A series of nanobody variants against a GNAT family acetyltransferase

The target, an acetyltransferase (GNAT) family protein from Pseudomonadaceae, or possibly one domain of it: MPADIHQLTPLLYPLANRFYRQHQRGTKVGRQHLVWVGKKHDLIVSALCLTPISHGHWLTSLLVAPSHRRLGLAAMLLKHIRHEYAGPIWLFCAPELRPLYEQTGYRVASELPESLQDKLLRYRRHKTLIALINSPPV

The starting binder, a nanobody of 117 residues: EVQLVESGGGLVQPGRSLTLSCAASGSNFSIYQAGWYRQAPGKQRELVAAIFHGLTVYADSVKGRFTISRDNAKNSIYLQMNSLRPEDTALYYCARGVPGDITAEYWGQGTQVTVSS

The two are predicted to dock like this:
Amino acid sequence: MPADIHQLTPLLYPLANRFYRQHQRGTKVGRQHLVWVGKKHDLIVSALCLTPISHGHWLTSLLVAPSHRRLGLAAMLLKHIRHEYAGPIWLFCAPELRPLYEQTGYRVASELPESLQDKLLRYRRHKTLIALINSPPV
Amino acid sequence: EVQLVESGGGLVQPGRSLTLSCAASGSNFSIYQAGWYRQAPGKQRELVAAIFHGLTVYADSVKGRFTISRDNAKNSIYLQMNSLRPEDTALYYCARGVPGDITAEYWGQGTQVTVSS
């Protein structure tokens, strides 16, 4: 059964923060974020954050509840937000997660906005990360 | 324009109950993402309860004592507050957001709840 996908308003960001905290994620959403969730019945089962940057969005904090893994919920969120936004969507991920994103239209980013390039360099000091982009259809 | 009107506040003794109401104006208006916040003197505004379709959330301090509900026909939300404690004393605000426009928030003027012996 598919999840219902909704954008949360900032008044409900405590709900997203509770979801991330329940699953031991350090994410704390704030007003700079656009927050999208997947809901089944009365339960949040997936979430991600977008930050407007340059002419597109930076995607962070994709999480699927462990109890609902391997049901395609991550791909559902990713496909939904592709259709919701006109510009490119960038993200950073561990290399082993690349196939997850590629199946929804992401590819290795050859260029990044300057602010994302700076963030990637800082994060790479401690992690192995690649940058991916999902460009809108032509 | 959206206008939110709270009612139901007052002075009550500890252990008593109150029901807060919030009515939204406008026939084209939905309140499916809405909630109650409170602010006590000298403290930051905090979430009390929120409702999102059938999903509800509560601050830990009110869980089991407060219940949020919605009446879509009256374009209203309610907060049933049972077993009131002095620390529940605050100005209670009804609020709603607009999905897709993070700058558009609508807040009521607030209704005072004072719990004192």
């Amino acid at each position: 059964m598919p999840a219902d996908i909704h954008q949360l308003t900032p008044l409900l960001y405590p709900l997203a923060n509770r979801f991330y905290r329940q699953h031991q994620r350090g994410t704390k959403v704030g007003r700079q974020h656009l927050v999208w969730v997947g809901k089944k019945h009365d339960l949040i089962v997936s979430a991600l954050c977008l930050t407007p940057i340059s002419h597109g969005h930076w995607l962070t904090s994709l999480l699927v509840a462990p109890s609902h893994r391997r049901l395609g919920l991550a791909a559902m969120l990713l496909k939904h937000i592709r259709h919701e936004y006109a510009g490119p969507i960038w993200l950073f991920c561990a290399p082993e997660l690349r196939p997850l994103y590629e199946q929804t239209g992401y590819r290795v980013a050859s260029e990044l906005p300057e602010s994302l390039q700076d963030k990637l360099l800082r994060y790479r000091r401690h992690k192995t990360l690649i940058a991916l982009i999902n460009s809108p259809p032509v | 324009e959206v206008q939110l009107v709270e009612s139901g506040g007052g002075l009550v003794q500890p252990g008593r109950s109150l029901t807060l109401s919030c009515a939204a104006s406008g026939s084209n208006f939905s309140i499916y993402q809405a909630g109650w916040y409170r602010q006590a003197p000298g403290k930051q505004r905090e979430l009390v309860a929120a409702i999102f379709h059938g999903l509800t959330v509560y601050a830990d301090s009110v869980k089991g004592r407060f219940t949020i509900s919605r009446d879509n026909a009256k374009n209203s939300i309610y907060l049933q507050m049972n077993s009131l404690r002095p620390e529940d004393t605050a100005l209670y605000y009804c609020a709603r957001g607009v999905p897709g426009d993070i700058t558009a928030e609508y807040w009521g003027q607030g209704t005072q709840v004072t719990v004192s012996s």

The site centred on a greasy stretch of target helix bearing Pro10, Leu11, Leu12, Pro14 and Leu15. Just before it, His6 through Thr9 offered hydrogen-bonding groups, and the target's charged Arg18, Arg31, Lys39 and Asp42 lay around it. Numbering ran sequentially along each chain, not by an antibody scheme. All structures and outcomes came from computed predictions, and nothing was measured. Each trial was compared with its parent, the best design up to that point.

Trial 1. We began with Phe52→Tyr in CDR2 and Gly97→Val in CDR3. Phe52 had rested against the target's His6 and Leu12, while Gly97 had grazed its Thr9 and Leu11. With these edits, the binder was predicted to grip the target far worse, and both were dropped. The variant could not be placed reliably, so there were no contacts to read, and neither edit could be blamed alone.

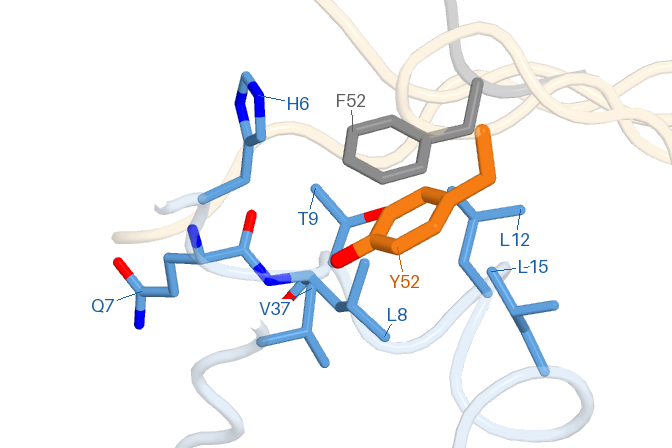
Phe52→Tyr, with the variant laid onto the parent's pose, showing the old side chain in gray, the new one in orange, and target residues including His6 and Leu12 in blue. Each close-up shows one of several predicted models, with close polar atoms joined by dashes; the discussion ignores those that don't recur across predictions.

Trial 2. Ile102→Pro changed a CDR3 residue that had leaned on the target's Pro10 and Leu34. This edit sent predicted binding far above the parent's, and the variant became the new parent. The proline held no consistent contact here, but in CDR2, Phe52 reached target Val37 and the backbone of His53 hydrogen-bonded to target Lys39. Proline restricts the backbone, so it may have favored a loop shape that seated the whole binder better.

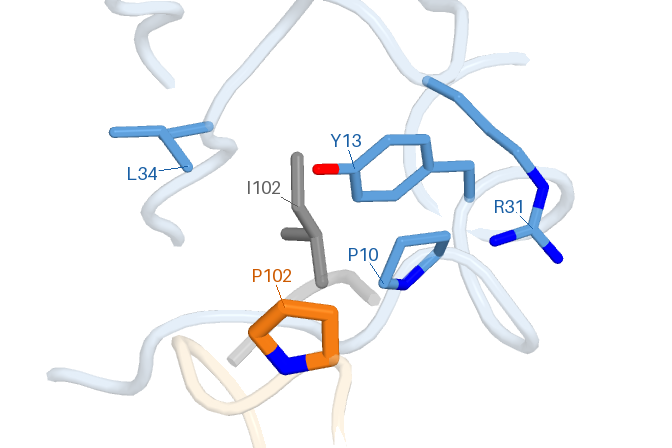
Ile102→Pro, with the target's Pro10, Tyr13, Arg31 and Leu34.

Trial 3. Phe52→Asn replaced a ring that by now touched the target's His6, Leu8, Leu12, Leu15, Val37 and Lys39. In predicted binding, the advantage went to the parent by a wide margin, and it stayed. No dependable pose emerged for the variant. A plausible reason was that a polar amide would have to shed water beside leucine side chains that offered no hydrogen bonds in return.

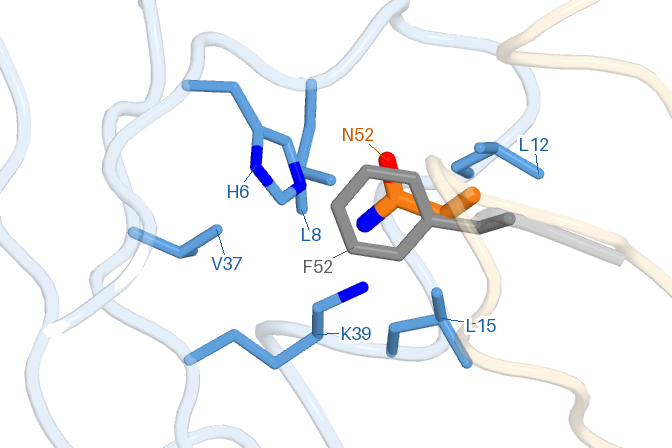
Phe52→Asn, with target residues including His6, Leu8, Leu12 and Leu15.

Trial 4. Next came Ala34→Met in CDR1 and Val57→Tyr in CDR2. Ala34 had skimmed target Leu12, and Val57 had sat against target Leu15. Following these edits, modelled binding was enhanced, and both were carried forward. Tyr57 covered target Pro14 as well as Leu15, whereas Met34 only brushed target Leu11. The binder's Leu47 and Ala50 also closed on Leu11, and its Pro102 on Pro10, although Tyr37 lost its hydrogen bond to the Leu11 backbone and Phe52 let go of target Leu8 and Val37. A broad ring probably suited the helix surface, but neither edit was tested alone.

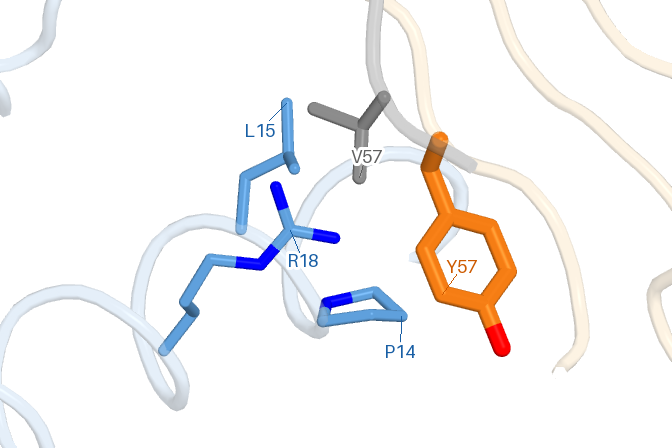
Val57→Tyr, with the target's Pro14, Leu15 and Arg18.

Trial 5. Met34→Phe was paired with Val98→Gln in CDR3. The old residues had made only glancing contact, with target Leu11 and Thr9 respectively. With this pair, the binder was expected to grip less well, so the parent remained. Phe34 grazed target Leu12, and Gln98 still grazed Thr9. Despite gains elsewhere, the binder's Gln33 lost a hydrogen bond to Thr9, and its Leu47 and Ala50 came off Leu11. The stiffer bulk at position 34 might have disturbed its neighbors, though the edits could not be separated.

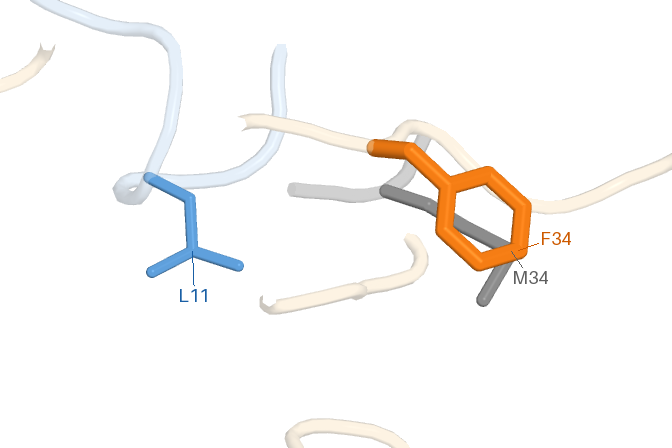
Met34→Phe, with the target's Leu11.

Trial 6. Gly35→Ala added a methyl group in CDR1, where the glycine had lightly met target Leu11. Computed binding went down against the parent, and the edit was discarded. The pose moved, leaving Ala35 just touching target Leu12. The binder's Tyr37 and Ala95 regained contact with target Leu11, but Leu47 and Ala50 lost it, and Pro102 left target Pro10. Apparently even a methyl was hard to accommodate there.

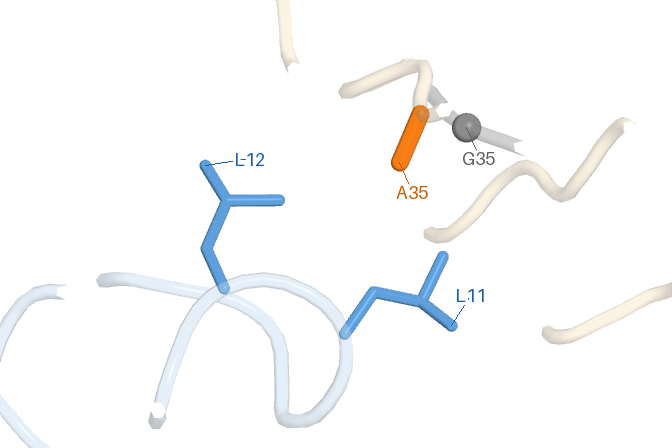
Gly35→Ala, with the target's Leu11 and Leu12.

Trial 7. Phe52→Asp and Val98→Arg brought in opposite charges. Phe52 had lain against target His6 and Leu12, and Val98 had scarcely reached target Thr9. The predicted advantage lay heavily with the parent, which was kept. Asp52 formed a salt bridge with target Lys39, and Arg98 stayed marginal. Again the binder's Gln33 lost a hydrogen bond to Thr9, and its Leu47 and Ala50 withdrew from Leu11. A charge beside the target's leucines may have cost more than the bridge repaid, although Arg98 could have contributed.

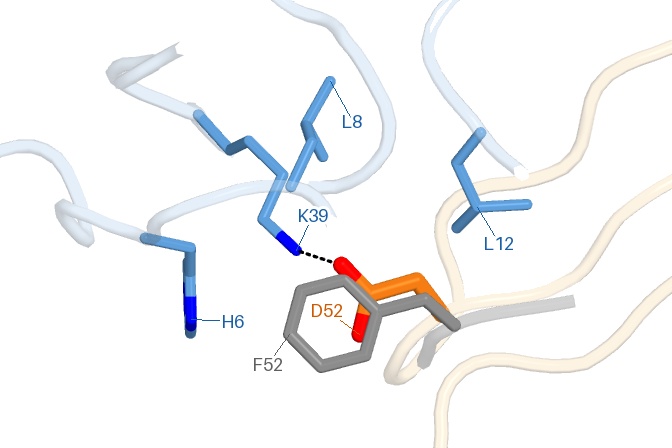
Phe52→Asp, with the target's His6, Leu8, Leu12 and Lys39.

Trial 8. Phe52→Gly removed altogether the side chain that had met target His6 and Leu12. Following this edit, predicted binding was enhanced, and the variant took over as parent. Gly52 hardly touched Leu12, but its neighbor His53 now pressed against target His6 and hydrogen-bonded to it. Glycine likely gave the loop room or flexibility to settle, without putting a polar side chain beside the leucines as asparagine and aspartate had.

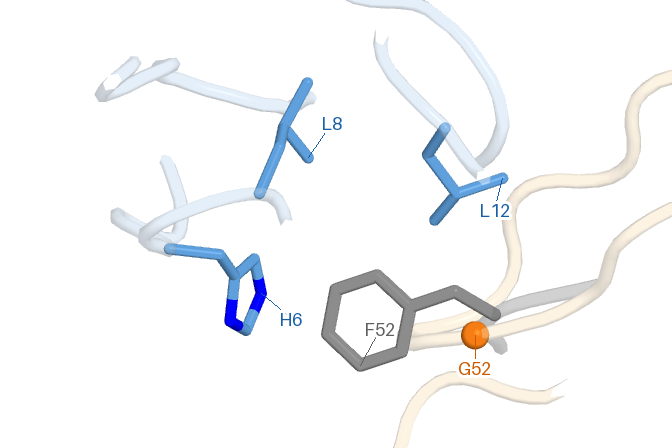
Phe52→Gly, with the target's His6, Leu8 and Leu12.

Trial 9. Tyr58→Glu altered a CDR2 residue at the fringe of target Arg18. With this edit, the modelled binder gripped about the same, and the parent stood. Glu58 remained in only faint contact with Arg18 and formed no salt bridge. Opposite charges so loosely associated presumably added little.

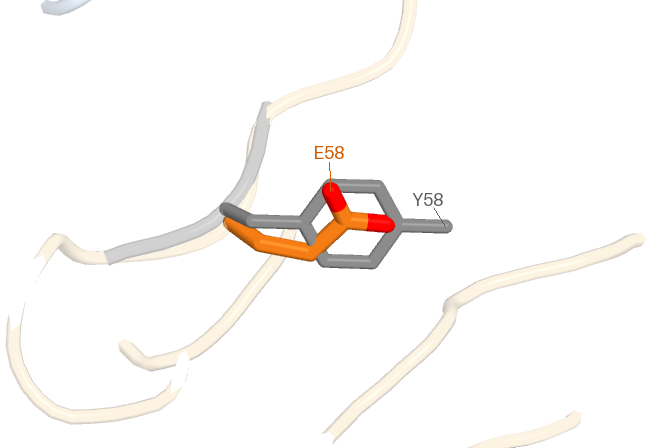
Tyr58→Glu, with no target residue near enough to be drawn.

Trial 10. His53→Tyr came with Glu105→Leu in CDR3. His53 had engaged target His6 and, through its backbone, Lys39, while Glu105 had formed a salt bridge with target Arg31. Predicted binding fell below the parent's, and neither edit was kept. Tyr53 preserved the packing and the backbone bond, but not the hydrogen bond to His6. Leu105 traded the salt bridge for contact with target Leu11, and the binder's Pro102 lost its contact with Pro10 and its backbone bond to Arg31. The polar losses at either position could have explained the decline.

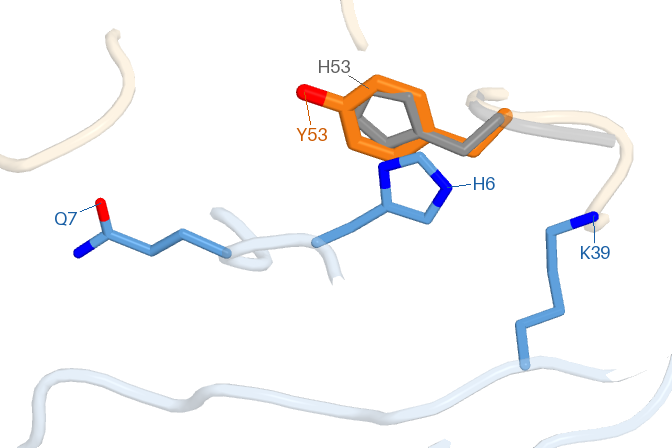
His53→Tyr, with the target's His6, Gln7 and Lys39.

Trial 11. Gly97→Leu placed a side chain where the glycine had just reached target Thr9 and Leu11. The parent held a large advantage in computed binding and was retained. The binder changed pose, Leu97 found no lasting partner, and His53 and Pro102 lost their hydrogen bonds to target His6 and Arg31. There was probably no room for bulk at position 97, a reading that also fitted the valine in the first trial.

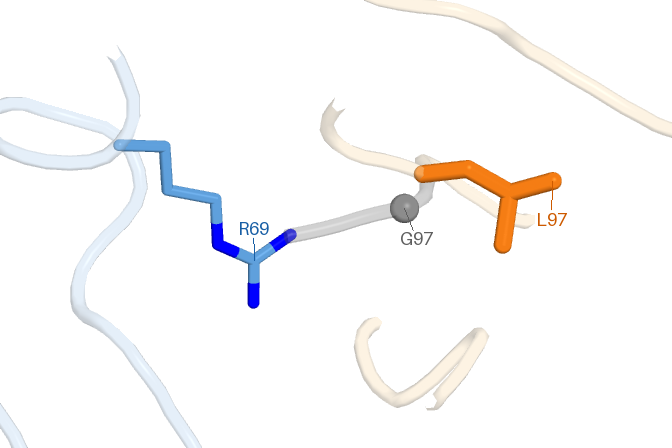
Gly97→Leu, with the old binder laid onto the new pose and the target's Arg69 drawn.

Trial 12. Gly54→Lys changed a CDR2 residue that had brushed target Asp42. Following the edit, expected binding was reduced, so the glycine stayed. Lys54 only skirted target Lys39 and Asp42, with no salt bridge, and the binder's His53 lost its hydrogen bond to His6. The loop may have needed glycine's backbone freedom, or Lys39 may have repelled the new charge.

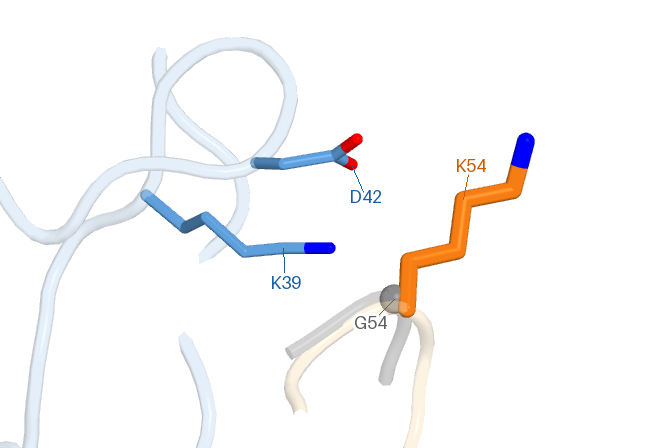
Gly54→Lys, with the target's Lys39 and Asp42.

Trial 13. Gln33→Tyr took us back to CDR1. The glutamine had hydrogen-bonded to the target backbone at Gln7 and Thr9 and to the Thr9 side chain, while nestling against Leu8, Thr9 and Leu12. With tyrosine, the binder was predicted to grip far worse, and the edit was set aside. Tyr33 kept the packing and the bond to Gln7 but no longer hydrogen-bonded to Thr9, and the binder's His53 lost its bond to His6. The ring evidently could not stand in for a slim polar group facing Thr9.

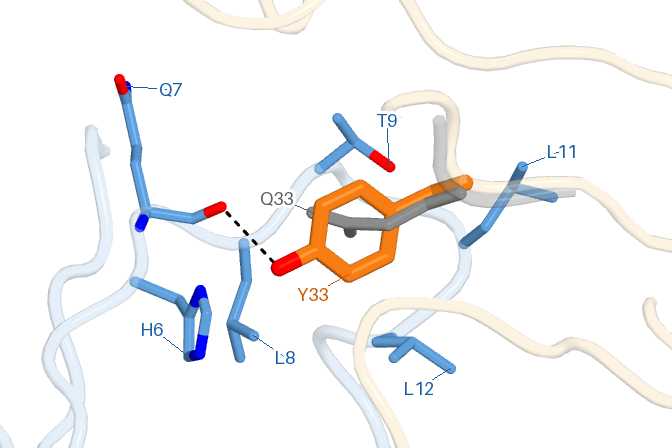
Gln33→Tyr, with target residues including Gln7, Leu8, Thr9 and Leu12.

Trial 14. Gln33→Glu turned the same amide, the partner of target Gln7 and Thr9, into a carboxylate. Predicted binding came out as a tie, and the parent was kept. Glu33 lost the bond to the Gln7 backbone but preserved those to Thr9 and added contact with target Leu11. Set beside the tyrosine result, this suggested that shape and bonding to Thr9 mattered more than the link to Gln7.

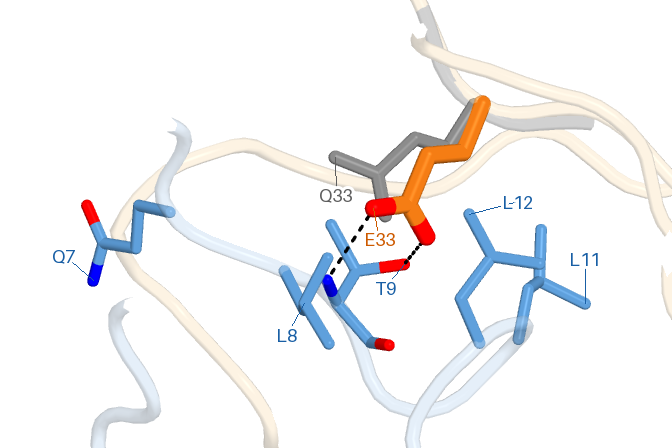
Gln33→Glu, with the target's Gln7, Leu8, Thr9, Leu11 and Leu12.

Trial 15. Pro99→Thr changed a CDR3 residue in slight contact with target Thr9. Modelled binding was flat against the parent, which stayed in place. Thr99 settled against target Gln7, while the binder's His53 lost its hydrogen bond to His6. The gain and the loss may have roughly cancelled.

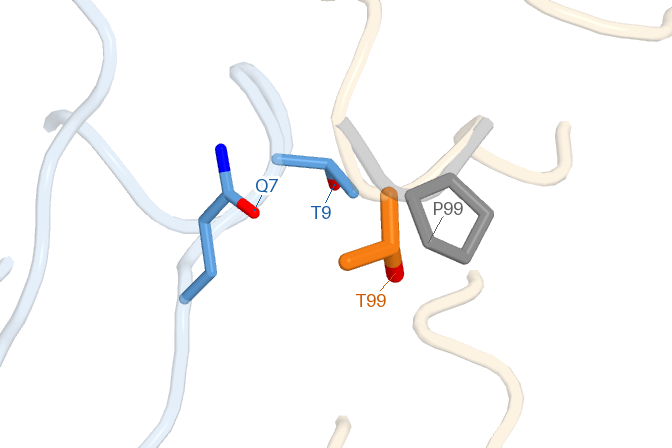
Pro99→Thr, with the target's Gln7 and Thr9.

The best design overall was that of trial 8, carrying Ala34→Met, Phe52→Gly, Val57→Tyr and Ile102→Pro. Its interface was modelled with confidence, and its predicted binding was far better than the starting binder's.

Its sequence was: EVQLVESGGGLVQPGRSLTLSCAASGSNFSIYQMGWYRQAPGKQRELVAAIGHGLTYYADSVKGRFTISRDNAKNSIYLQMNSLRPEDTALYYCARGVPGDPTAEYWGQGTQVTVSS

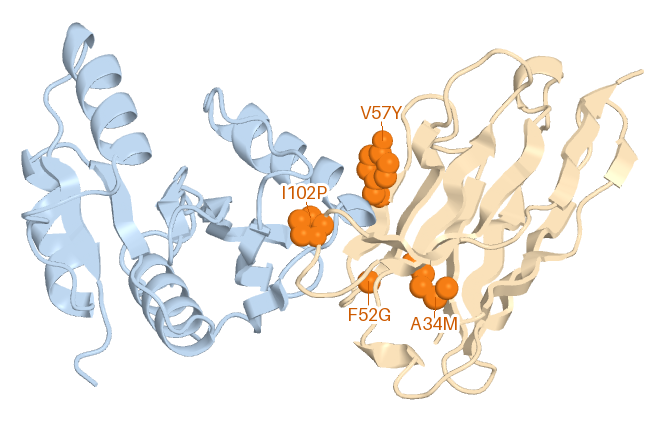
The whole final complex, with the target in pale blue, the binder in pale orange, and the side chains that differ from the start as orange spheres.

So what did this target want? The predictions favored nonpolar cover for its helix: the binder's Tyr37, Leu47 and Ala50 around target Leu11, Leu55 on Leu15, and Tyr57, introduced together with Met34, across Pro14 and Leu15. Around that patch they favored well-placed polar groups, namely glutamine or glutamate at binder position 33 for target Thr9, His53 for target His6, and Glu105 for target Arg31, though these last two were only changed together. Loop shape seemed to matter as well, with proline preferred at binder position 102 and glycine at 52.

The predictions argued against enlarging the binder's glycines at 35, 54 and 97, against a polar or charged side chain at 52, and against a bulky ring at 33. Simply putting a charge near an opposite one on the target, as at binder positions 54 and 58, brought no predicted gain.